# Variants of a nanobody against recombination endonuclease VII

The target is recombination endonuclease VII.

Target sequence: MAISKKVREAVYQKYNGHCAYCGREIAYKDMQVDHFLPLRAWGIEDSGSDDLENLMPACRMCNHYKRANTLETFRRYIAEIPRKLRQNYIYKVGVAYGNVIEDERPIEFYFERQEANNG

Starting nanobody, numbered sequentially along the chain: DVQLVESGGGLVQAGGSLRLSCAASGFDFDLYAMYWGRQAPGKGREWVSGIRSSGGITYYADSVKGRFTISRDNAKNTLYLQMNNLKPEDTALYYCARRHGKRLSDFYWGQGTQVTVSS

Modelled complex:
Amino acid sequence: MAISKKVREAVYQKYNGHCAYCGREIAYKDMQVDHFLPLRAWGIEDSGSDDLENLMPACRMCNHYKRANTLETFRRYIAEIPRKLRQNYIYKVGVAYGNVIEDERPIEFYFERQEANNG
Amino acid sequence: DVQLVESGGGLVQAGGSLRLSCAASGFDFDLYAMYWGRQAPGKGREWVSGIRSSGGITYYADSVKGRFTISRDNAKNTLYLQMNNLKPEDTALYYCARRHGKRLSDFYWGQGTQVTVSS
Repeated sequence: MAISKKVREAVYQKYNGHCAYCGREIAYKDMQVDHFLPLRAWGIEDSGSDDLENLMPACRMCNHYKRANTLETFRRYIAEIPRKLRQNYIYKVGVAYGNVIEDERPIEFYFERQEANNG
Repeated sequence: DVQLVESGGGLVQAGGSLRLSCAASGFDFDLYAMYWGRQAPGKGREWVSGIRSSGGITYYADSVKGRFTISRDNAKNTLYLQMNNLKPEDTALYYCARRHGKRLSDFYWGQGTQVTVSS
């Protein structure tokens, strides 16, 4: 279903023009609208809702990498990136010479950081 | 600023009916799902019912299903709860609510309207 211009604008402003996931600034024309699955309300999981609460602004990179996966699957995919990269010879050389620096922190999305900061 | 003002509560005998209203202001009402919750004396707050922004899909707690009907009038920015066949256990302070949107686990709540059901 096509999302109206009014809804699209509201989604963009939700995180002040930032991607809900990685937090980078996104131009309005480049914003992707992601149906965020699932936010539980008394145990009801009704994914695919077009309510603003279920729509997230996403940059093209995050939208493409997340695809239709659940948030936790997406988080796991991101957390596993260093392990996958270590199988690449060029990456290993970069790490060995300090041209690539690994920082394996717990994955926290921009929208989660916004929630904690106002908590 | 988001304001939610409930009305329509009162004292009613078991088996009776009441209709609650929630006047919403400070936000674009037709973009948001809306919810009713309640809190009985000495108990925690519990969810009662919810309705998608379009009004097309509704949700009910098992304890009120078949007796309560949630509805909305987006032209009047008003949420309703029709309560039929009221029971003493329905006695509570009834709140309307909207998800915060940014803080996905947080809600804006009204001040509530008291419903008291006598035997």

All structures and effects on binding described here come from computed predictions, not from laboratory measurements.

## Step 1

Leu31Ile + Arg52Lys + Arg99Val, within the binding region of the nanobody, is predicted to disfavor binding. In the starting design, which serves as the template, Leu31 rests against target Lys6 and Leu52, while Arg52 and Arg99 form salt bridges with target Asp46 and Glu53, respectively. The variant cannot be placed reliably. Valine lacks the charge and lysine the broad guanidinium group, so poorer pairing with these acids is a plausible cause.

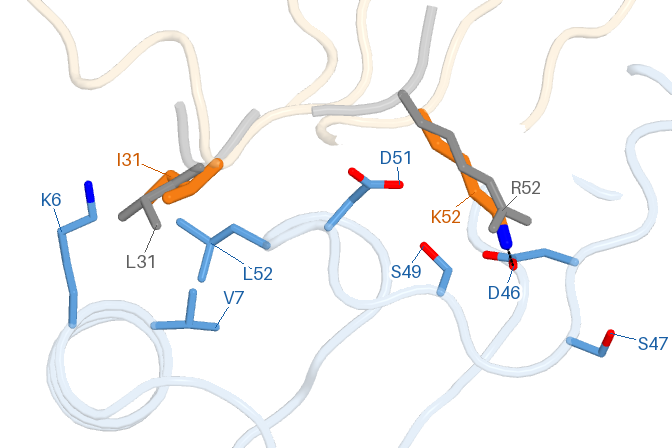
Arg52Lys and Leu31Ile near target Lys6, Asp46, Asp51 and Leu52, with old side chains gray, new ones orange and target residues blue. Each close-up shows one of several predicted models, with close polar atoms joined by dashes; only those that persist from model to model count as bonds in the text.

## Step 2

Arg52Asn + Lys102Arg is computed to be unfavorable for binding. The template's Lys102 lies against target Tyr15, but the variant has no dependable pose to compare. Arginine preserves the charge at 102, whereas the short, neutral Asn52 cannot form a salt bridge with target Asp46, making it the likelier culprit.

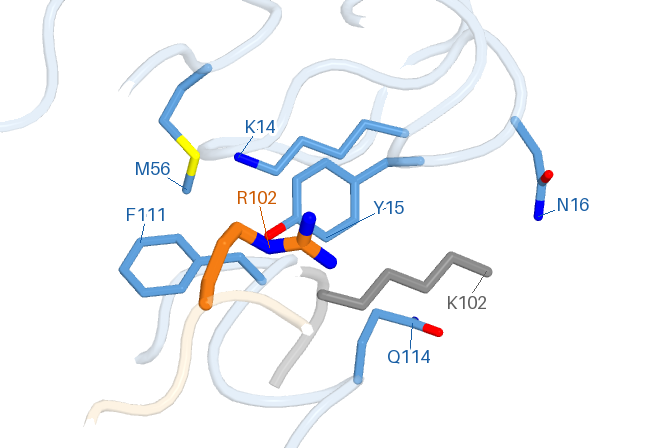
Lys102Arg, laid onto the template's pose, near target Lys14, Tyr15 and Gln114.

## Step 3

Leu31Gln + Tyr35Arg + Ile57Leu leaves the nanobody a weaker binder in the model. In the template, Tyr35 touches target Trp42 and hydrogen-bonds to target Glu53, while Ile57 has no consistent partner. A polar glutamine may suit target Leu52 less well than Leu31 does, but the variant's placement is too uncertain to assign a cause.

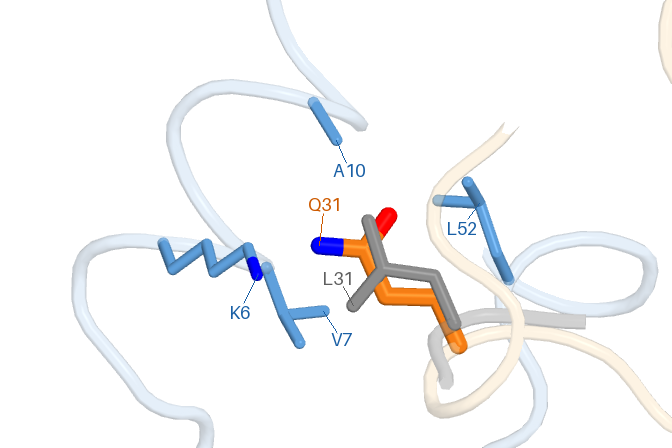
Leu31Gln beside target Lys6, Val7, Ala10 and Leu52.

## Step 4

If the binder takes on Tyr35Arg + Ser53Arg, its engagement with the target is expected to be enhanced. Arg35 replaces the hydrogen bond to target Glu53 with a salt bridge, bonds to the backbone of target Trp42 and touches target Ile44. Arg53 trades serine's side-chain hydrogen bond for packing against target Asp51, keeping the backbone bond, and binder Ala33 gains a backbone bond to the same aspartate.

Added positive charge plausibly suits this acidic surface, although neither change can be credited alone. The variant becomes the template.

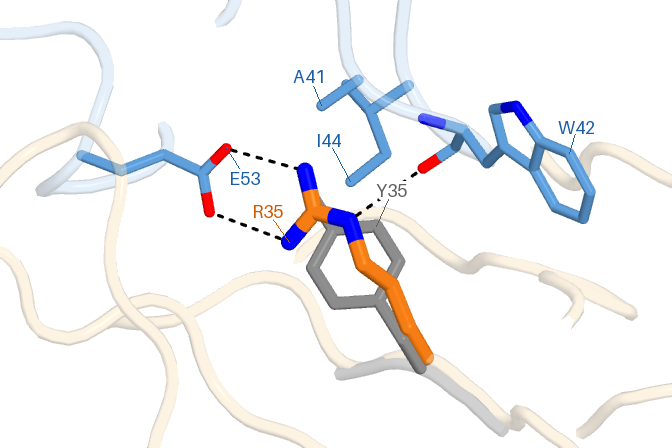
Tyr35Arg among target Ala41, Trp42, Ile44 and Glu53.

## Step 5

Predicted binding after Arg99Lys + His100Tyr + Ser105Arg is reduced. Lys99 only grazes target Glu53, where arginine forms a salt bridge, and neither Tyr100 nor Arg105 finds a stable partner. The binder shifts, losing the packing of its Trp47 on target Trp42 and its Lys102 on target Tyr15. Charge alone seems insufficient at 99, where arginine's reach may also matter.

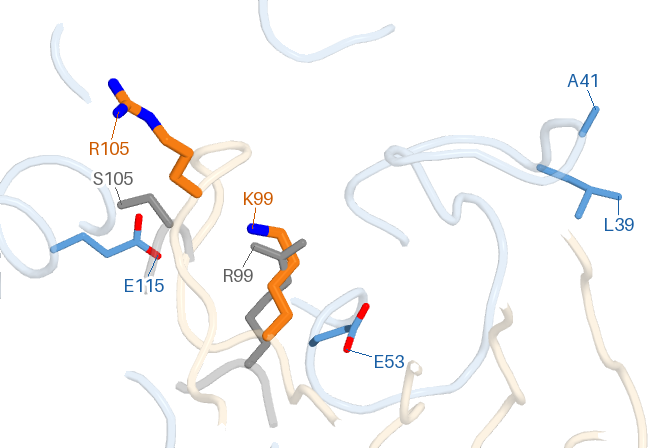
Arg99Lys and Ser105Arg with target Leu39, Ala41, Glu53 and Glu115.

## Step 6

According to the prediction, Leu31Phe + Gly101Ala + Ser105Thr makes the binder not appreciably better or worse at holding the target. Phe31 extends leucine's contacts to target Val7 and Ala10, Ala101 gains a backbone hydrogen bond to target Lys14, and Thr105 stays peripheral. However, binder Asp28 and Asp30 lose their salt bridges to target Lys6. Gains and losses appear to cancel, and the template is kept.

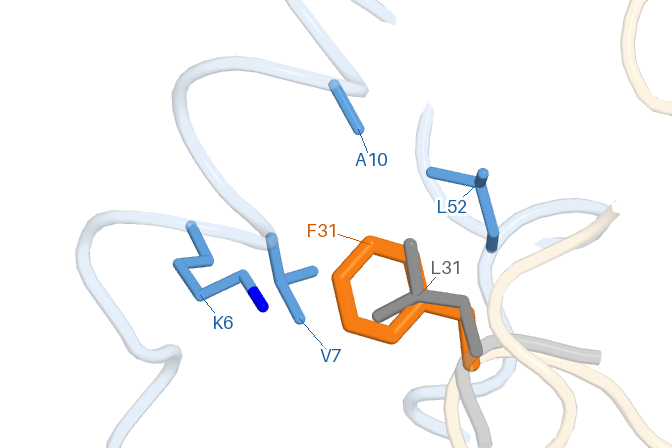
Leu31Phe against target Lys6, Val7, Ala10 and Leu52.

## Step 7

Tyr59Phe + Leu104Tyr within the binding region is predicted to disfavor binding strongly. The template's Leu104 sits among target Phe36, Met56 and Phe111, and its Tyr59 lies against target Gly43 and Ile44. No trustworthy complex emerges for the variant. A larger, hydroxyl-bearing ring may fit that hydrophobic patch poorly, though removing the hydroxyl at 59 could also contribute.

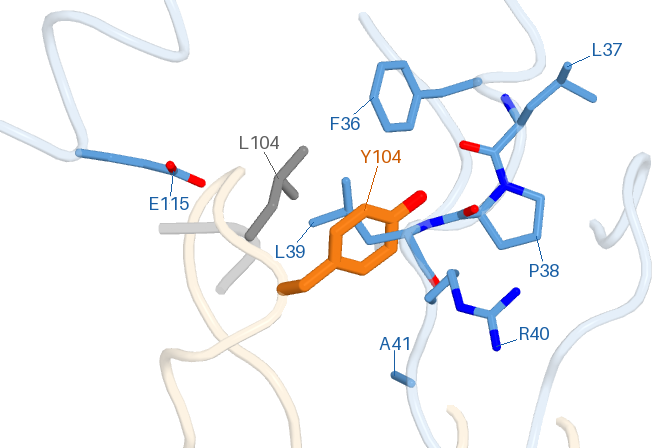
Leu104Tyr, overlaid on the template's pose, near target Phe36, Pro38, Leu39 and Glu115.

## Step 8

Asp28Trp + Leu31His + Gly50His is modelled as highly unfavorable for binding. The changes remove the charge that pairs with target Lys6, put a polar ring where leucine meets target Leu52, and add bulk at a glycine with no regular target contact. Any of these could explain why the variant finds no convincing position.

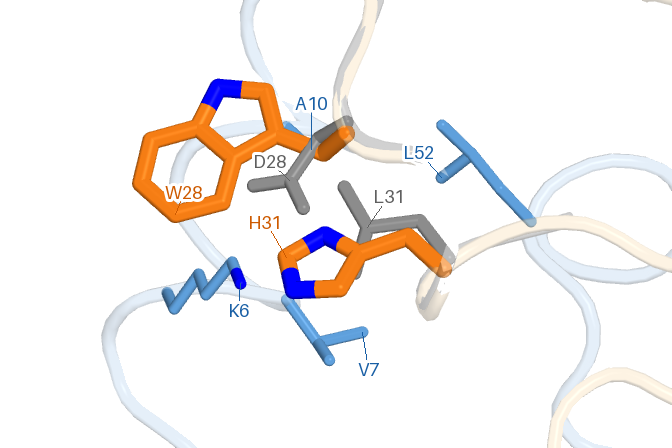
Leu31His and Asp28Trp, laid onto the template's pose, beside target Lys6, Val7 and Leu52.

## Step 9

Arg52Leu + His100Asn leaves the nanobody a much weaker predicted binder. The template's Arg52 lies along target Asp46, Ser49 and Asp51 and pairs its charge with the first, whereas His100 makes no lasting contact. The new geometry is unresolved, but a hydrocarbon side chain probably serves this acidic loop badly.

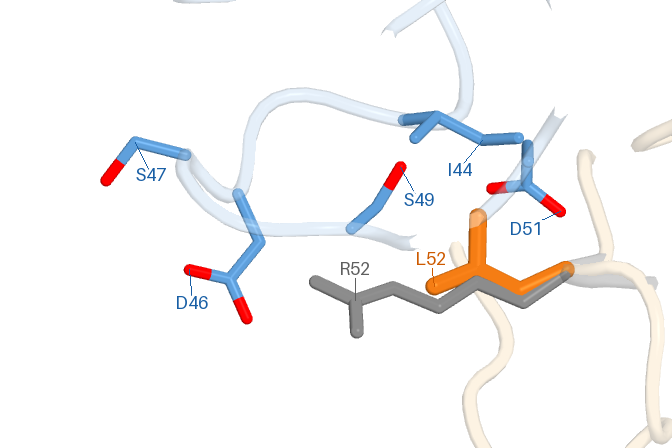
Arg52Leu, superimposed on the template's pose, with target Asp46, Ser49 and Asp51.

## Step 10

If the binder takes on Arg52Ser + His100Asn, its engagement is expected to be severely impaired. Again no reliable pose results. Serine is polar but short and uncharged, so polarity alone apparently cannot replace the salt bridge to target Asp46. His100Asn is shared with the previous step and cannot be excluded as a cause.

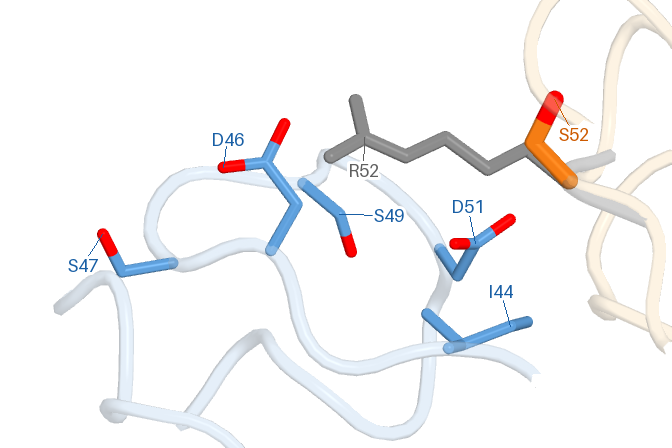
Arg52Ser, overlaid on the template's pose, near target Asp46, Ser49 and Asp51.

## Step 11

Computed binding after Arg52His + Arg53Met + Leu104Met is sharply reduced. The template's arginines face target Asp46 and Asp51, and methionine and a mostly neutral histidine withdraw that positive charge. At 104, a flexible chain replaces the branched one lying against target Phe36 and Met56. Without a credible pose, the lost charge is only a likely explanation.

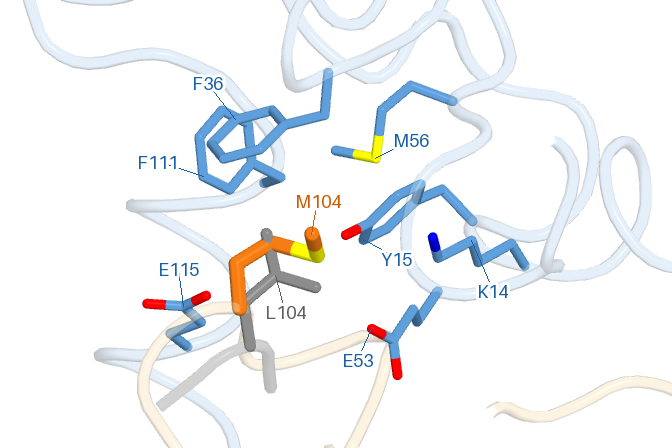
Leu104Met among target Tyr15, Phe36, Met56 and Phe111.

## Step 12

According to the prediction, Arg35Tyr + Gly101Ala + Ser105Asn makes the binder better at holding the target. Tyr35 exchanges the salt bridge with target Glu53 for a hydrogen bond and again lies against target Trp42. Ala101 adds a backbone hydrogen bond to target Lys14, while Asn105 merely brushes target Glu115. Binder Tyr59 gains a hydrogen bond to target Asp46, and Leu104 trades contact with target Phe111 for target Glu53.

The benefit cannot be apportioned, but position 35 evidently need not be charged. This variant is the new template.

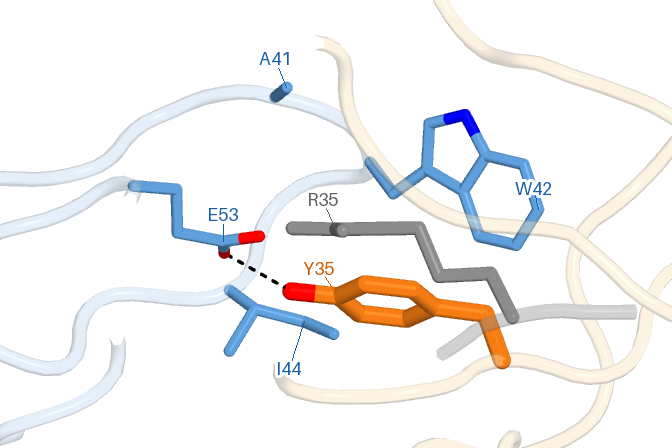
Arg35Tyr with target Ala41, Trp42, Ile44 and Glu53.

## Step 13

Ile57Lys + Lys102Arg + Asn105Ser within the binding region is predicted to favor binding. Arg102 keeps lysine's contact with target Tyr15, adds a backbone hydrogen bond to it and reaches target Gln114 with a further bond. Ser105 bonds to target Glu115 through backbone and side chain, while Lys57 only skims target Asp46. Binder Tyr35 gains packing on target Arg40 and Glu53, although Ala101 loses its bond to target Lys14.

A better polar fit to the target's C-terminal helix may underlie the gain. All three changes pass into the template.

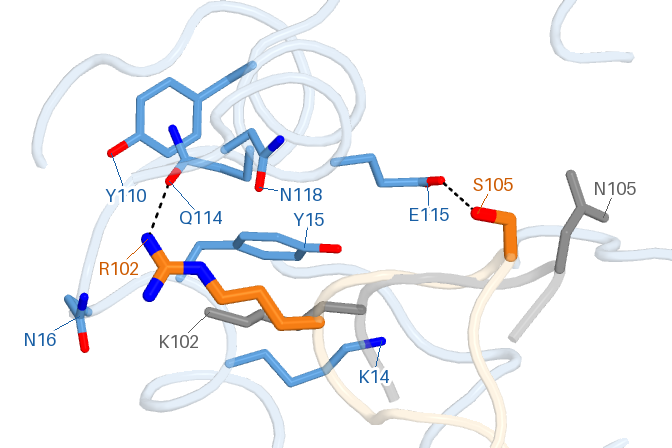
Lys102Arg and Asn105Ser near target Tyr15, Gln114 and Glu115.

## Step 14

Arg52Phe + Arg99Leu is computed to be very unfavorable for binding. Hydrophobic side chains cannot reproduce the salt bridges to target Asp46 and Glu53, or the hydrogen bond from Arg99 to the backbone of target Leu39. The model settles on no clear arrangement, consistent with these arginines acting as anchors.

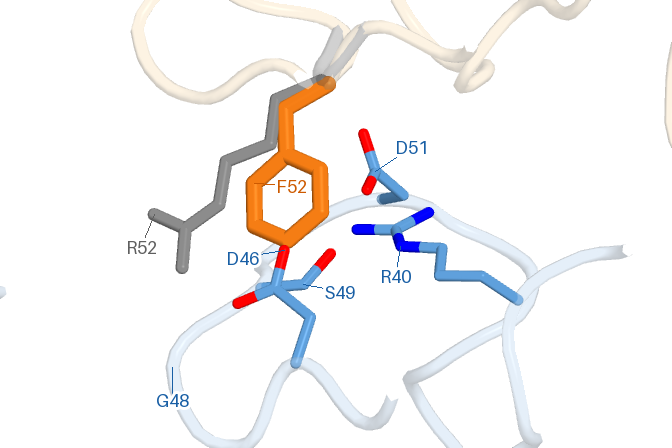
Arg52Phe, laid onto the template's pose, beside target Arg40, Asp46, Ser49 and Asp51.

## Step 15

Leu31Ile + Arg99Trp + Arg102Trp leaves the nanobody a far weaker binder in the model. Trp99 lies against target Pro38, Arg40 and Glu53 but offers no salt bridge. Trp102 holds target Tyr15 while losing target Gln114, and Ile31 keeps the backbone bond to target Leu52 but leaves target Lys6. Aromatic bulk appears a poor substitute for arginine's polar bonds here.

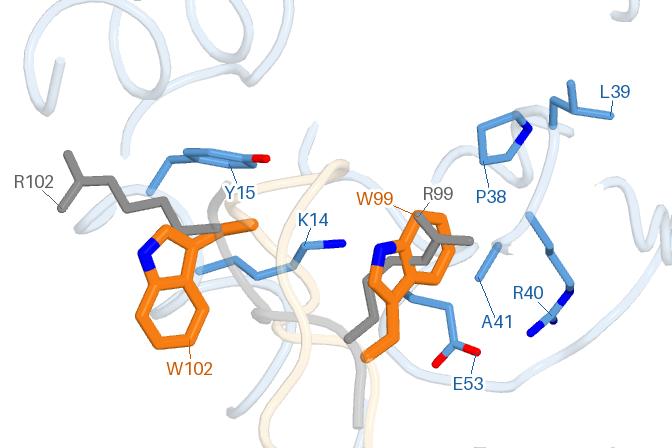
Arg102Trp and Arg99Trp with target Tyr15, Pro38, Arg40 and Glu53.

## Step 16

If the binder takes on Leu31Phe + Arg102Lys + Ser105Thr, its engagement is expected to be impaired. Lys102 no longer reaches target Gln114, and Thr105 loses serine's bonds to target Glu115. Phe31 adds contact with target Ala10, but the salt bridges to target Lys6 disappear, as in step 6. The extra packing seemingly cannot repay these polar losses.

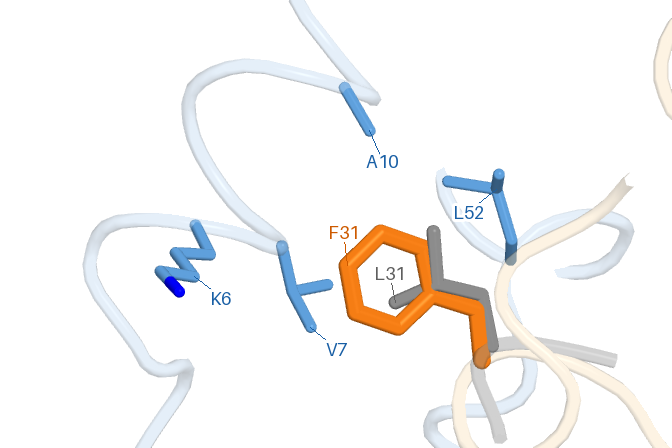
Leu31Phe beside target Lys6, Val7, Ala10 and Leu52.

## Step 17

Predicted binding after Ala33Tyr + Leu104Pro is greatly reduced. In the template, Ala33 and Leu104 make backbone hydrogen bonds to target Asp51 and Glu115, respectively. Tyrosine may crowd the first site, and proline, which lacks an amide hydrogen, may distort the second. Both ideas remain inferences, since the variant's position is uncertain.

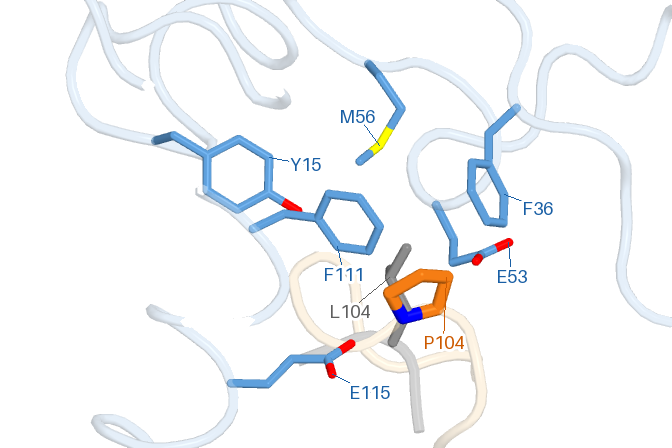
Leu104Pro among target Phe36, Met56, Phe111 and Glu115.

## Step 18

According to the prediction, Arg53Met + Ala101Val makes the binder worse at holding the target. Met53 retains arginine's contacts with target Asp50 and Asp51, Val101 remains marginal, and binder Lys57 even gains a salt bridge to target Asp46. The contacts do not readily explain the decline, though lost positive charge beside the aspartates may contribute.

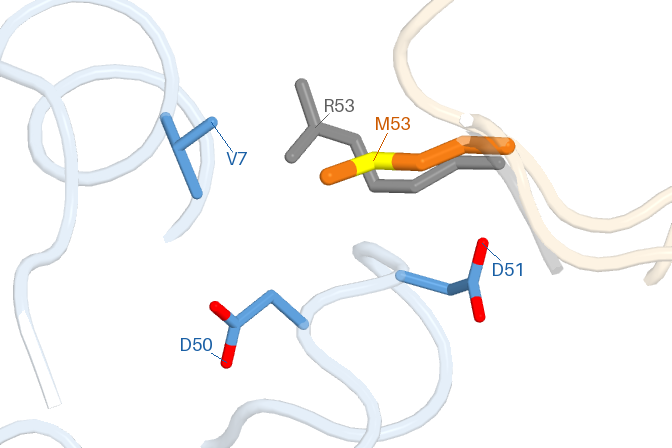
Arg53Met near target Val7, Asp50 and Asp51.

## The resulting design and the target's preferences

The best design is the template from step 13, which differs from the start by Ser53Arg + Ile57Lys + Gly101Ala + Lys102Arg. It is predicted to be far better than the start, with moderate confidence in its interface.

Final sequence: DVQLVESGGGLVQAGGSLRLSCAASGFDFDLYAMYWGRQAPGKGREWVSGIRRSGGKTYYADSVKGRFTISRDNAKNTLYLQMNNLKPEDTALYYCARRHARRLSDFYWGQGTQVTVSS

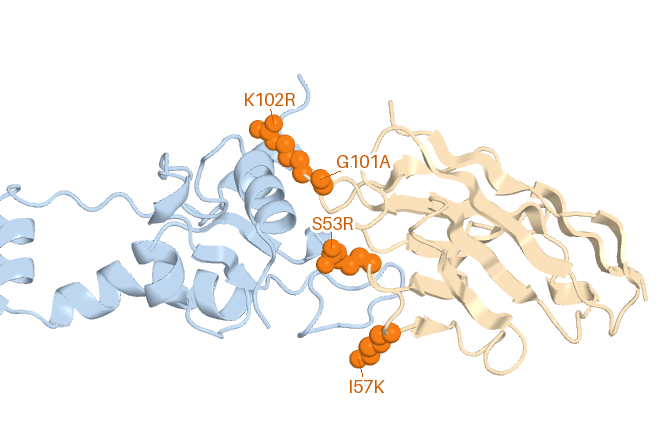
The whole final complex, with the target pale blue, the binder pale orange and side chains that differ from the start as orange spheres.

The predictions favor a binder that meets the target's acidic residues with arginine: Arg52 at target Asp46, Arg99 at target Glu53, and Arg53 beside target Asp50 and Asp51. They also favor hydrogen bonds from Arg102 and Ser105 to target Gln114 and Glu115. Packing comes from Leu31 against target Leu52, Leu104 against target Phe36 and Met56, and the binder's aromatic Tyr35, Trp47 and Tyr59 around target Trp42, although arginine is also accommodated at 35.

Because the changes come in groups, these preferences are inferred. The predictions argue most consistently against replacing binder Arg52, Arg99 or Leu104, even conservatively. They also suggest keeping position 33 small and being wary of phenylalanine at 31, whose added packing coincides with the loss of the salt bridges from binder Asp28 and Asp30 to target Lys6.